# Design review: a nanobody against a Streptomyces carrier domain-containing protein

The starting nanobody (VHH) lay across a mostly helical face of the target, a carrier domain-containing protein from Streptomyces. All structures and binding outcomes here were computed, and none was tested experimentally. Numbering is sequential along each chain.

Target, possibly one domain of the protein: MNPPPKQNQAALAPHLQERLHRLLDREFEWNGTVTEEDDRPLLNLPGVDSLGLLRAMTCIQKEFSVAFSDEELFDLRTVGDLRALLAAKAGSGP

Starting binder: DVQLVESGGGLVQPGGSLRLSCAASESIPSSDLMAWYRQGPGEQRELVAVISGGRLNAYADSVKGRFTISRDNAKNMVYLLMSNLRPEDTAVYYCNRLDEEPWGQGTQVTVSS

Computed backbone of the complex, before any changes:
């Protein structure tokens, strides 16, 4: 029997998750209309393309005073991946 | 502060190729996304390509498949290889950290028959 893939993602603190949402909503001009489910691919979010996503990562680094390595950026695929990465860099508590 | 100097521009015929270089005065942290921009005559500056610490890149739709951004961290260089050039690619090209100031002098690319 094969175990399921490990899907453990560190939870991003609620106040940081709200800040991340506001940043993305502003960058992509969603006007509060987008659902950010963890398994949703980042490139499937409205108005997001590869250029825009890399620009947003720069904004996130500045907003949260964090730095992402090349490997970390390379591995990002979903909203959940981004939340987990930010949690690791900026913390998951309160 | 890191100084960035663009070079490699010139006059080229349609269909031609050029490689632009961006020399940094010191190493550029891998967390800094590097970009090429261009500004055509009478136009606003536009983002053309972005590269992360060396593995991720992205391009404006107008240049996809024709331009390749690359980065040599050991030499503190960023490159833009431009192929199959068209007259609309005529512009001054600038290198910078993504969304940062100030701008260098840029390097002129002119595509004309």
């Amino acid at each position: 029997m094969n175990p399921p893939p490990k899907q453990n993602q560190a939870a991003l603190a609620p106040h940081l998750q709200e800040r991340l949402h506001r940043l993305l909503d502003r960058e992509f001009e969603w006007n509060g209309t987008v659902t950010e489910e963890d398994d949703r691919p980042l490139l499937n979010l409205p108005g997001v393309d590869s250029l825009g996503l890399l620009r947003a990562m720069t904004c996130i680094q500045k907003e949260f005073s964090v730095a992402f390595s090349d490997e970390e950026l390379f591995d990002l695929r979903t909203v959940g991946d981004l939340r987990a990465l930010l949690a690791a860099k900026a913390g998951s508590g309160p | 502060d890191v100084q960035l100097v663009e070079s490699g521009g010139g006059l080229v015929q349609p269909g031609g190729s050029l490689r632009l270089s961006c020399a940094a005065s010191e190493s550029i942290p891998s967390s800094d996304l590097m970009a090429w921009y261009r500004q055509g005559p009478g136009e606003q500056r536009e983002l053309v390509a972005v590269i992360s610490g060396g593995r991720l890149n992205a391009y404006a739709d107008s240049v996809k498949g024709r331009f390749t951004i690359s980065r040599d961290n050991a030499k503190n260089m960023v490159y833009l290889l431009m192929s199959n050039l068209r007259p609309e690619d005529t512009a001054v090209y600038y290198c910078n950290r993504l969304d940062e100031e100030p701008w260098g002098q840029g390097t002129q690319v002119t595509v004309s028959s």

The binder's L33, L47, V50, L56 and A58 covered a hydrophobic patch formed by target L51, L54, L73 and F74. Its CDR2 loop hydrogen-bonded to target D70, while CDR3 residues D99 and E100 formed salt bridges with target R55 and K62. Each mutant was built from and compared with the reference, the best design so far.

## 1. S31L

Binder S31, in CDR1, touched target A67 and hydrogen-bonded through its backbone to Q61. With S31L in place, predicted binding was about the same as for the reference. The leucine met target S69 instead, and binder G53 lost its bond to target D70. The new packing may have offset the losses.

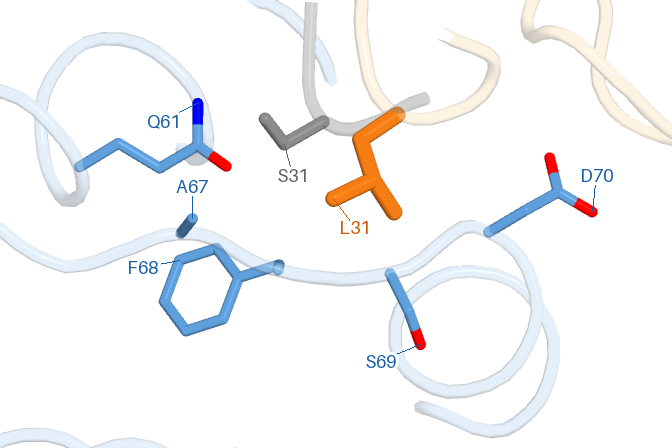
S31L beside target Q61, A67 and S69, with the old side chain gray, the new one orange and target residues blue. The close-ups each come from a single predicted structure, whose polar contacts are dashed; the description keeps to bonds found in a majority of the models.

## 2. Y59E

Binder Y59, in CDR2, only grazed target L51. For the Y59E mutant, computed affinity stayed level. Glutamate made equally little contact, suggesting a peripheral position.

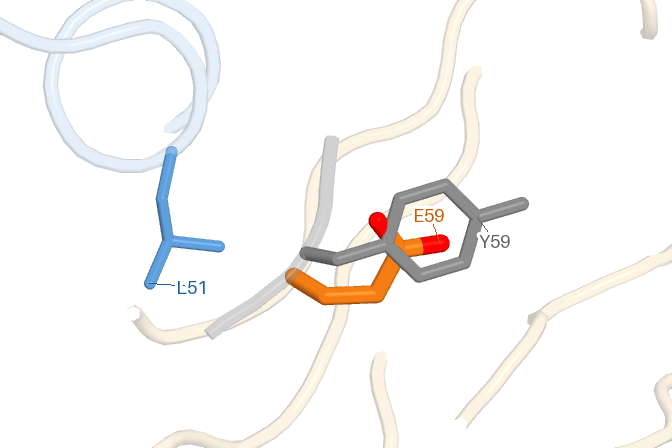
Y59E near target L51.

## 3. L33F/L98W

Binder L33 rested on target L54, and binder L98 on target R55 and T58. When L33F/L98W was applied, modelled binding was essentially unchanged. The phenylalanine reached target L54, T58, Q61 and L73, and the tryptophan T58, C59 and K62. Losses elsewhere, including binder D99's salt bridge, perhaps cancelled the wider coverage.

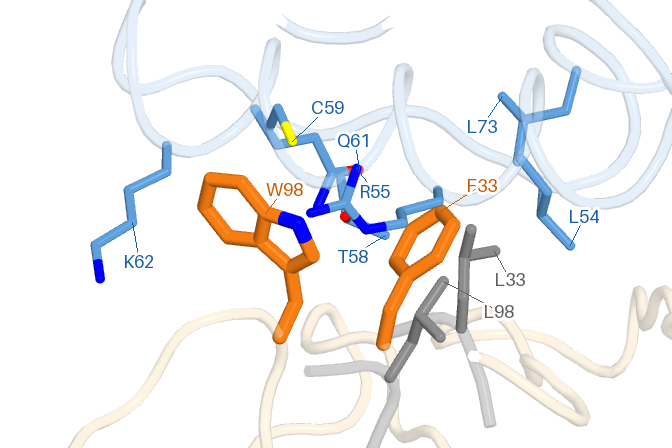
L33F/L98W among target L54, R55, T58, K62 and L73.

## 4. R55S/L56W/D99S

Binder R55 lay against target D70 and F74 and paired with E71. Binder L56 touched target L54, L73 and F74, and binder D99 paired with target R55. The prediction for R55S/L56W/D99S was far worse binding. No reliable pose emerged. Crowding by tryptophan or the removal of charge pairs could have been responsible.

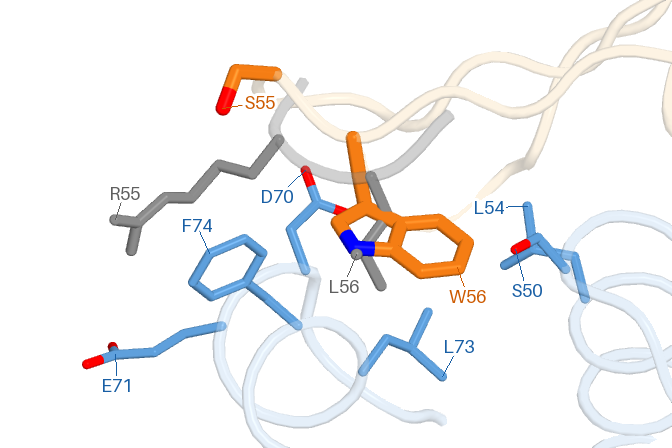
L56W and R55S near target L54, D70, E71 and F74.

## 5. V50P/S52D/L98Q

Binder V50 touched target L54, binder S52 hydrogen-bonded to target D70, and binder L98 met target R55 and T58. With V50P/S52D/L98Q in place, predicted binding was much weaker, and the complex could not be modelled confidently. Proline may have distorted the strand leading into CDR2, or the new aspartate may have repelled target D70.

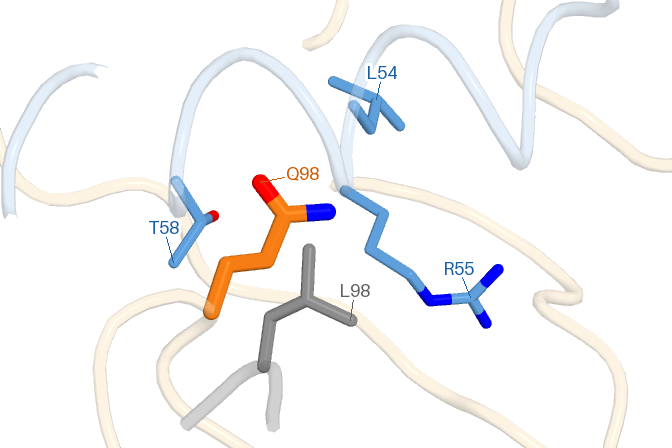
L98Q near target L54, R55 and T58.

## 6. R55Y

Binder R55 combined a salt bridge to target E71 with packing against D70 and F74. For R55Y, computed affinity held steady. Tyrosine kept the packing and added a backbone hydrogen bond to target D70, although binder S31 and G53 lost their bonds. The salt bridge thus appeared replaceable.

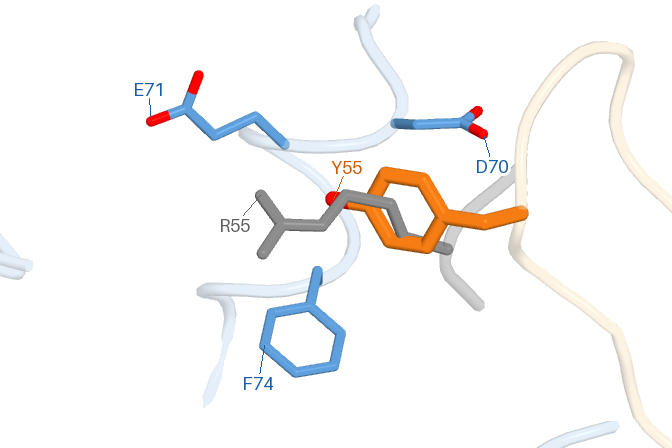
R55Y beside target D70, E71 and F74.

## 7. S31R/R55N/D99W

Binder S31 contacted target Q61 and A67, binder R55 met target D70, E71 and F74, and binder D99 paired with target R55. When S31R/R55N/D99W was applied, predicted binding weakened sharply, leaving no dependable pose. Positions 31 and 55 had each tolerated a different substitution, which cast suspicion on D99W without isolating it.

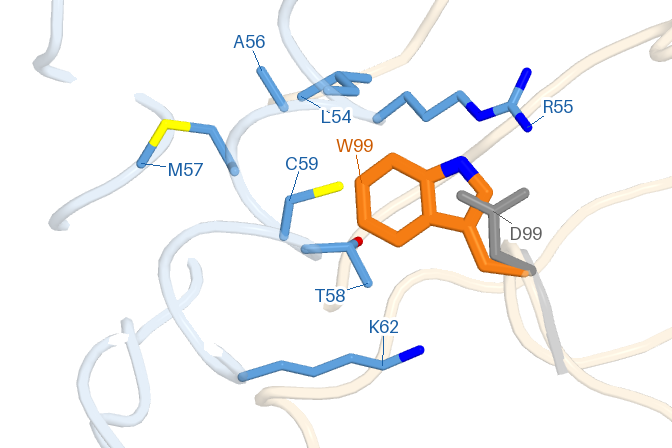
D99W, laid onto the earlier design's pose, near target R55, T58 and K62.

## 8. G53I/Y59W

Binder G53 made a backbone hydrogen bond to target D70, while binder Y59 skimmed target L51. In short, G53I/Y59W was expected to bind worse. Its placement was uncertain. That bond had been lost before without penalty, so a branched side chain straining the CDR2 turn was a likelier cause, though tryptophan may have contributed.

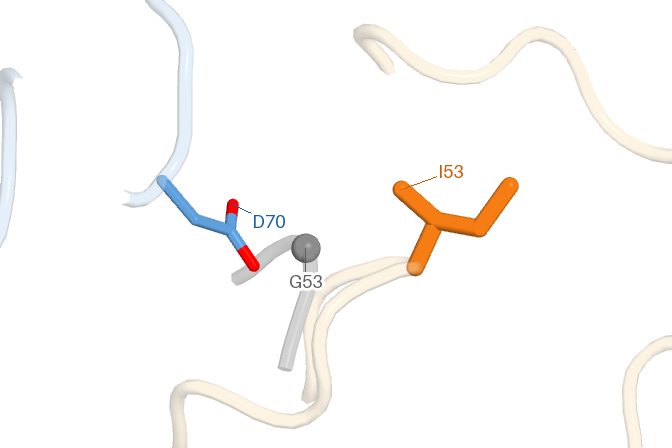
G53I near target D70.

## 9. Y59V/L98W

Binder Y59 lay at the fringe by target L51, and binder L98 against target R55 and T58. With Y59V/L98W in place, predicted binding was weaker. No trustworthy pose was available to explain why. L98W had been tolerated alongside L33F, so either that context mattered or valine was costly.

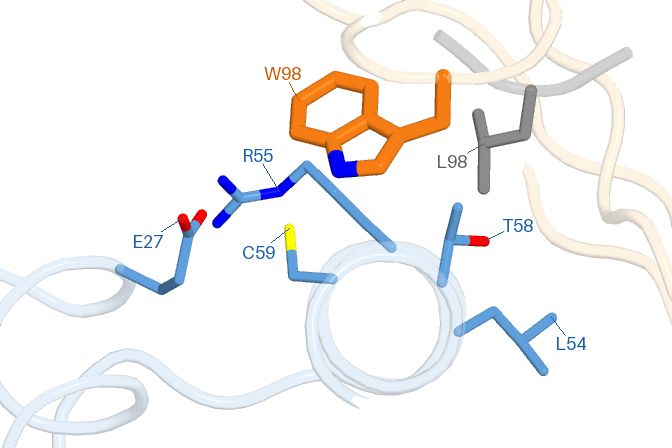
L98W near target L54, R55, T58 and C59.

## 10. L33F/N57A

Binder L33 touched target L54, which binder N57 in CDR2 only brushed. For L33F/N57A, computed affinity rose, and this mutant became the reference. The phenylalanine spanned target L54, M57 and L73, and binder A58 also reached target L54, while binder G53's bond disappeared. Fuller hydrophobic coverage plausibly helped, but the alanine's share, despite its minimal contact, was unresolved.

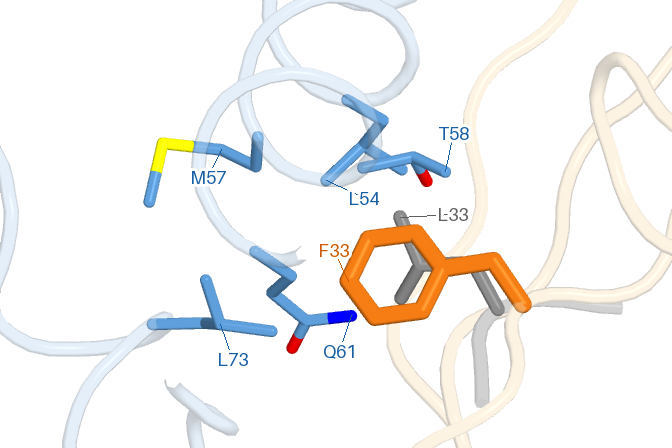
L33F among target L54, M57, T58 and L73.

## 11. G54Q

Binder G54 hydrogen-bonded to target D70 through its backbone. When G54Q was applied, modelled binding strengthened, and the substitution was carried forward. Glutamine kept the bond and also lay against target D70. It probably helped by adding contact surface with a neutral, polar side chain suited to an acidic neighbor.

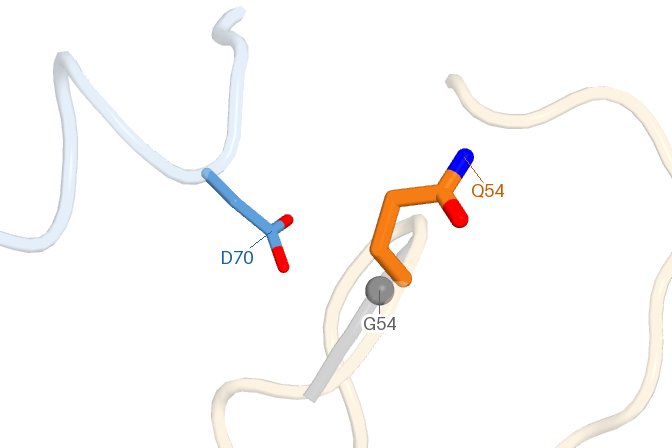
G54Q beside target D70.

## 12. F33Y/A58R

In the current reference, binder F33 touched target L54 and L73, and binder A58 sat against target S50, L51 and L54. The forecast for F33Y/A58R was far worse binding. Tyrosine added contact with target T58 and a hydrogen bond to Q61, and arginine kept alanine's partners, but binder Q54 and L56 lost contacts with target D70. A bulky charge beside the target's leucines, or the added hydroxyl, may have shifted CDR2.

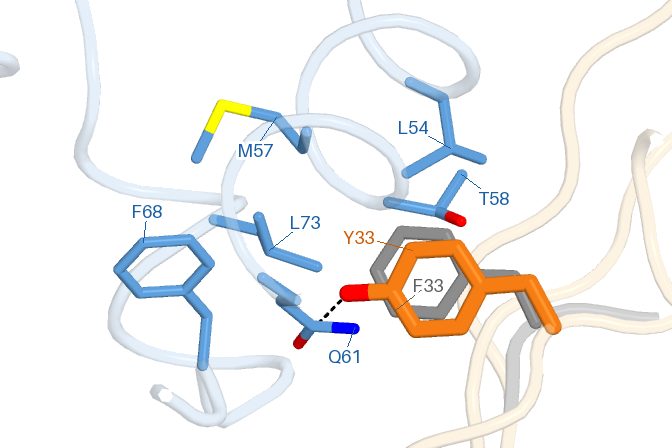
F33Y among target L54, T58, Q61 and L73.

## 13. S52H/A58S/L98D

Binder S52 bonded to target D70, binder A58 met target S50, L51 and L54, and binder L98 touched target R55. With S52H/A58S/L98D in place, predicted binding was far weaker. The new residues hydrogen-bonded to target F68 and D70, L51, and K62, respectively, yet binder Q54 and R55 lost their backbone bonds to target D70. Histidine may have pushed the loop away.

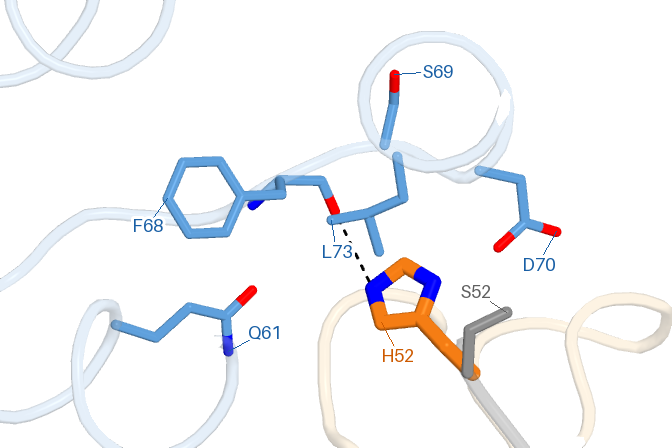
S52H near target F68, S69, D70 and L73.

## 14. G53E/L56E

Binder G53 by now scarcely met target D70, whereas binder L56 bonded to it through the backbone and lay against D70, L73 and F74. For G53E/L56E, computed affinity fell steeply, with no credible pose. Both glutamates would put negative charge near target D70, and L56E would remove hydrophobic packing, so either could have been responsible.

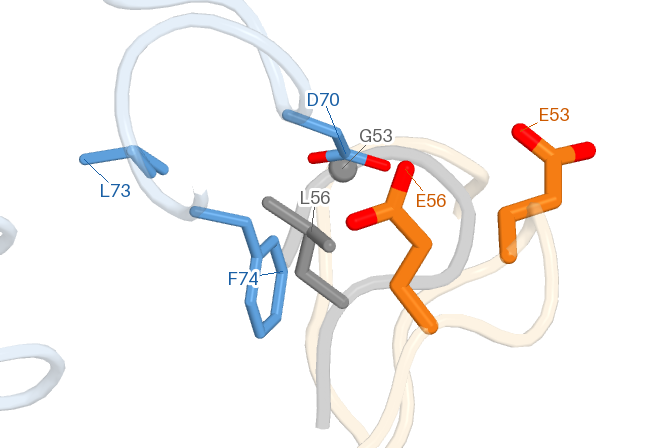
L56E and G53E near target D70, L73 and F74.

## 15. V50L/L56I/L98P

Binder V50 touched target L51 and L54, binder L56 met target D70, L73 and F74, and binder L98 touched target R55. When V50L/L56I/L98P was applied, predicted binding strengthened, making it the new reference. Leucine contacted target L54 and R55, and isoleucine retained D70 and F74. Proline met target T58 and made a backbone bond to K62. Better nonpolar fit or a stiffer CDR3 might explain the gain, but no substitution was isolated.

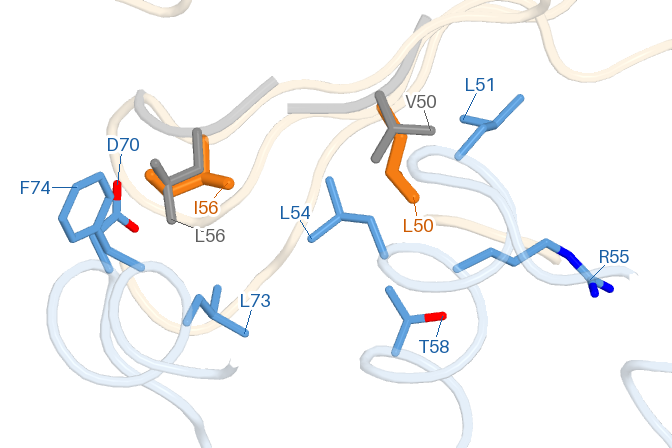
L56I and V50L among target L54, R55, D70 and F74.

## 16. S52Y/A57S

Binder S52 still hydrogen-bonded to target D70, and binder A57 was in only faint contact with target L54. Put briefly, S52Y/A57S was expected to bind far worse. The new serine remained marginal. Tyrosine bonded to the backbone of target F68 and touched S69, D70 and L73, but binder R55 and I56 lost their backbone bonds to target D70. As with histidine, a ring here seemed to displace the loop.

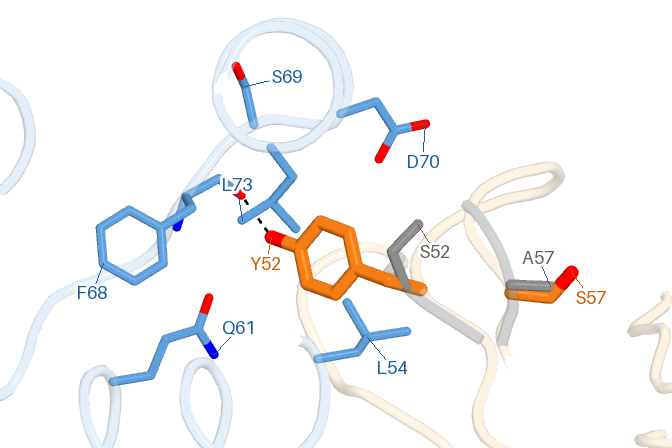
S52Y and A57S near target L54, F68, D70 and L73.

## 17. Y59F

Binder Y59 still made only glancing contact with target L51. With Y59F in place, predicted binding matched the reference, which was retained. Phenylalanine sat just as loosely, suggesting that the hydroxyl contributed little.

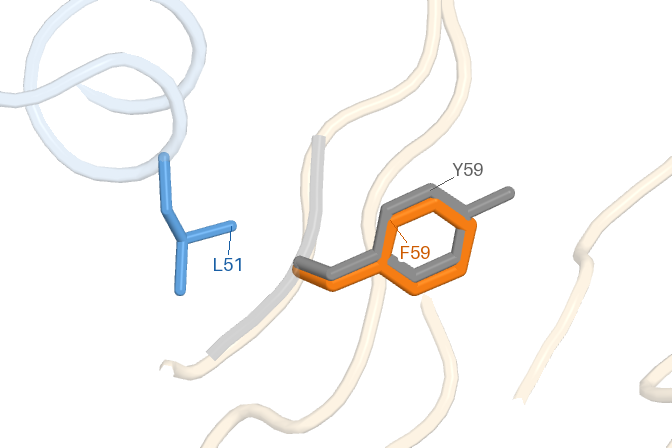
Y59F near target L51.

## The resulting design

The best design was mutant 15, carrying L33F/V50L/G54Q/L56I/N57A/L98P. Its interface was modelled confidently, and its predicted binding was far better than the starting design's.

Final binder: DVQLVESGGGLVQPGGSLRLSCAASESIPSSDFMAWYRQGPGEQRELVALISGQRIAAYADSVKGRFTISRDNAKNMVYLLMSNLRPEDTAVYYCNRPDEEPWGQGTQVTVSS

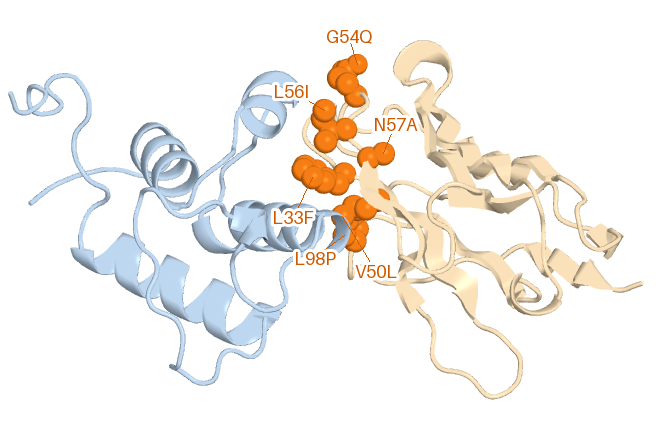
The final complex, with the target pale blue, the binder pale orange and side chains differing from the start as orange spheres.

## What the target wants

The predictions favored nonpolar coverage of target L51, L54, L73 and F74, supplied by binder F33, L47, L50, I56 and a small A58. They also favored CDR2 held closely around target D70, with a small hydrogen-bonding S52, a flexible G53 and backbone bonds from positions 54 to 56. G54Q was the only gain traced to a single substitution. In CDR3, the favored design placed P98 against target T58 and kept acidic D99 and E100 opposite target R55 and K62.

The predictions argued against rings at binder position 52, acids near target D70, bulk or polarity at binder position 58, and replacing binder G53 or D99, although all this evidence came from combined substitutions. New hydrogen bonds did not rescue mutants whose CDR2 slipped from target D70. Binder positions 31, 55 and 59 tolerated some single substitutions without gain. Binder D61 remained close to the like-charged target D49, a possible repulsion that went untested.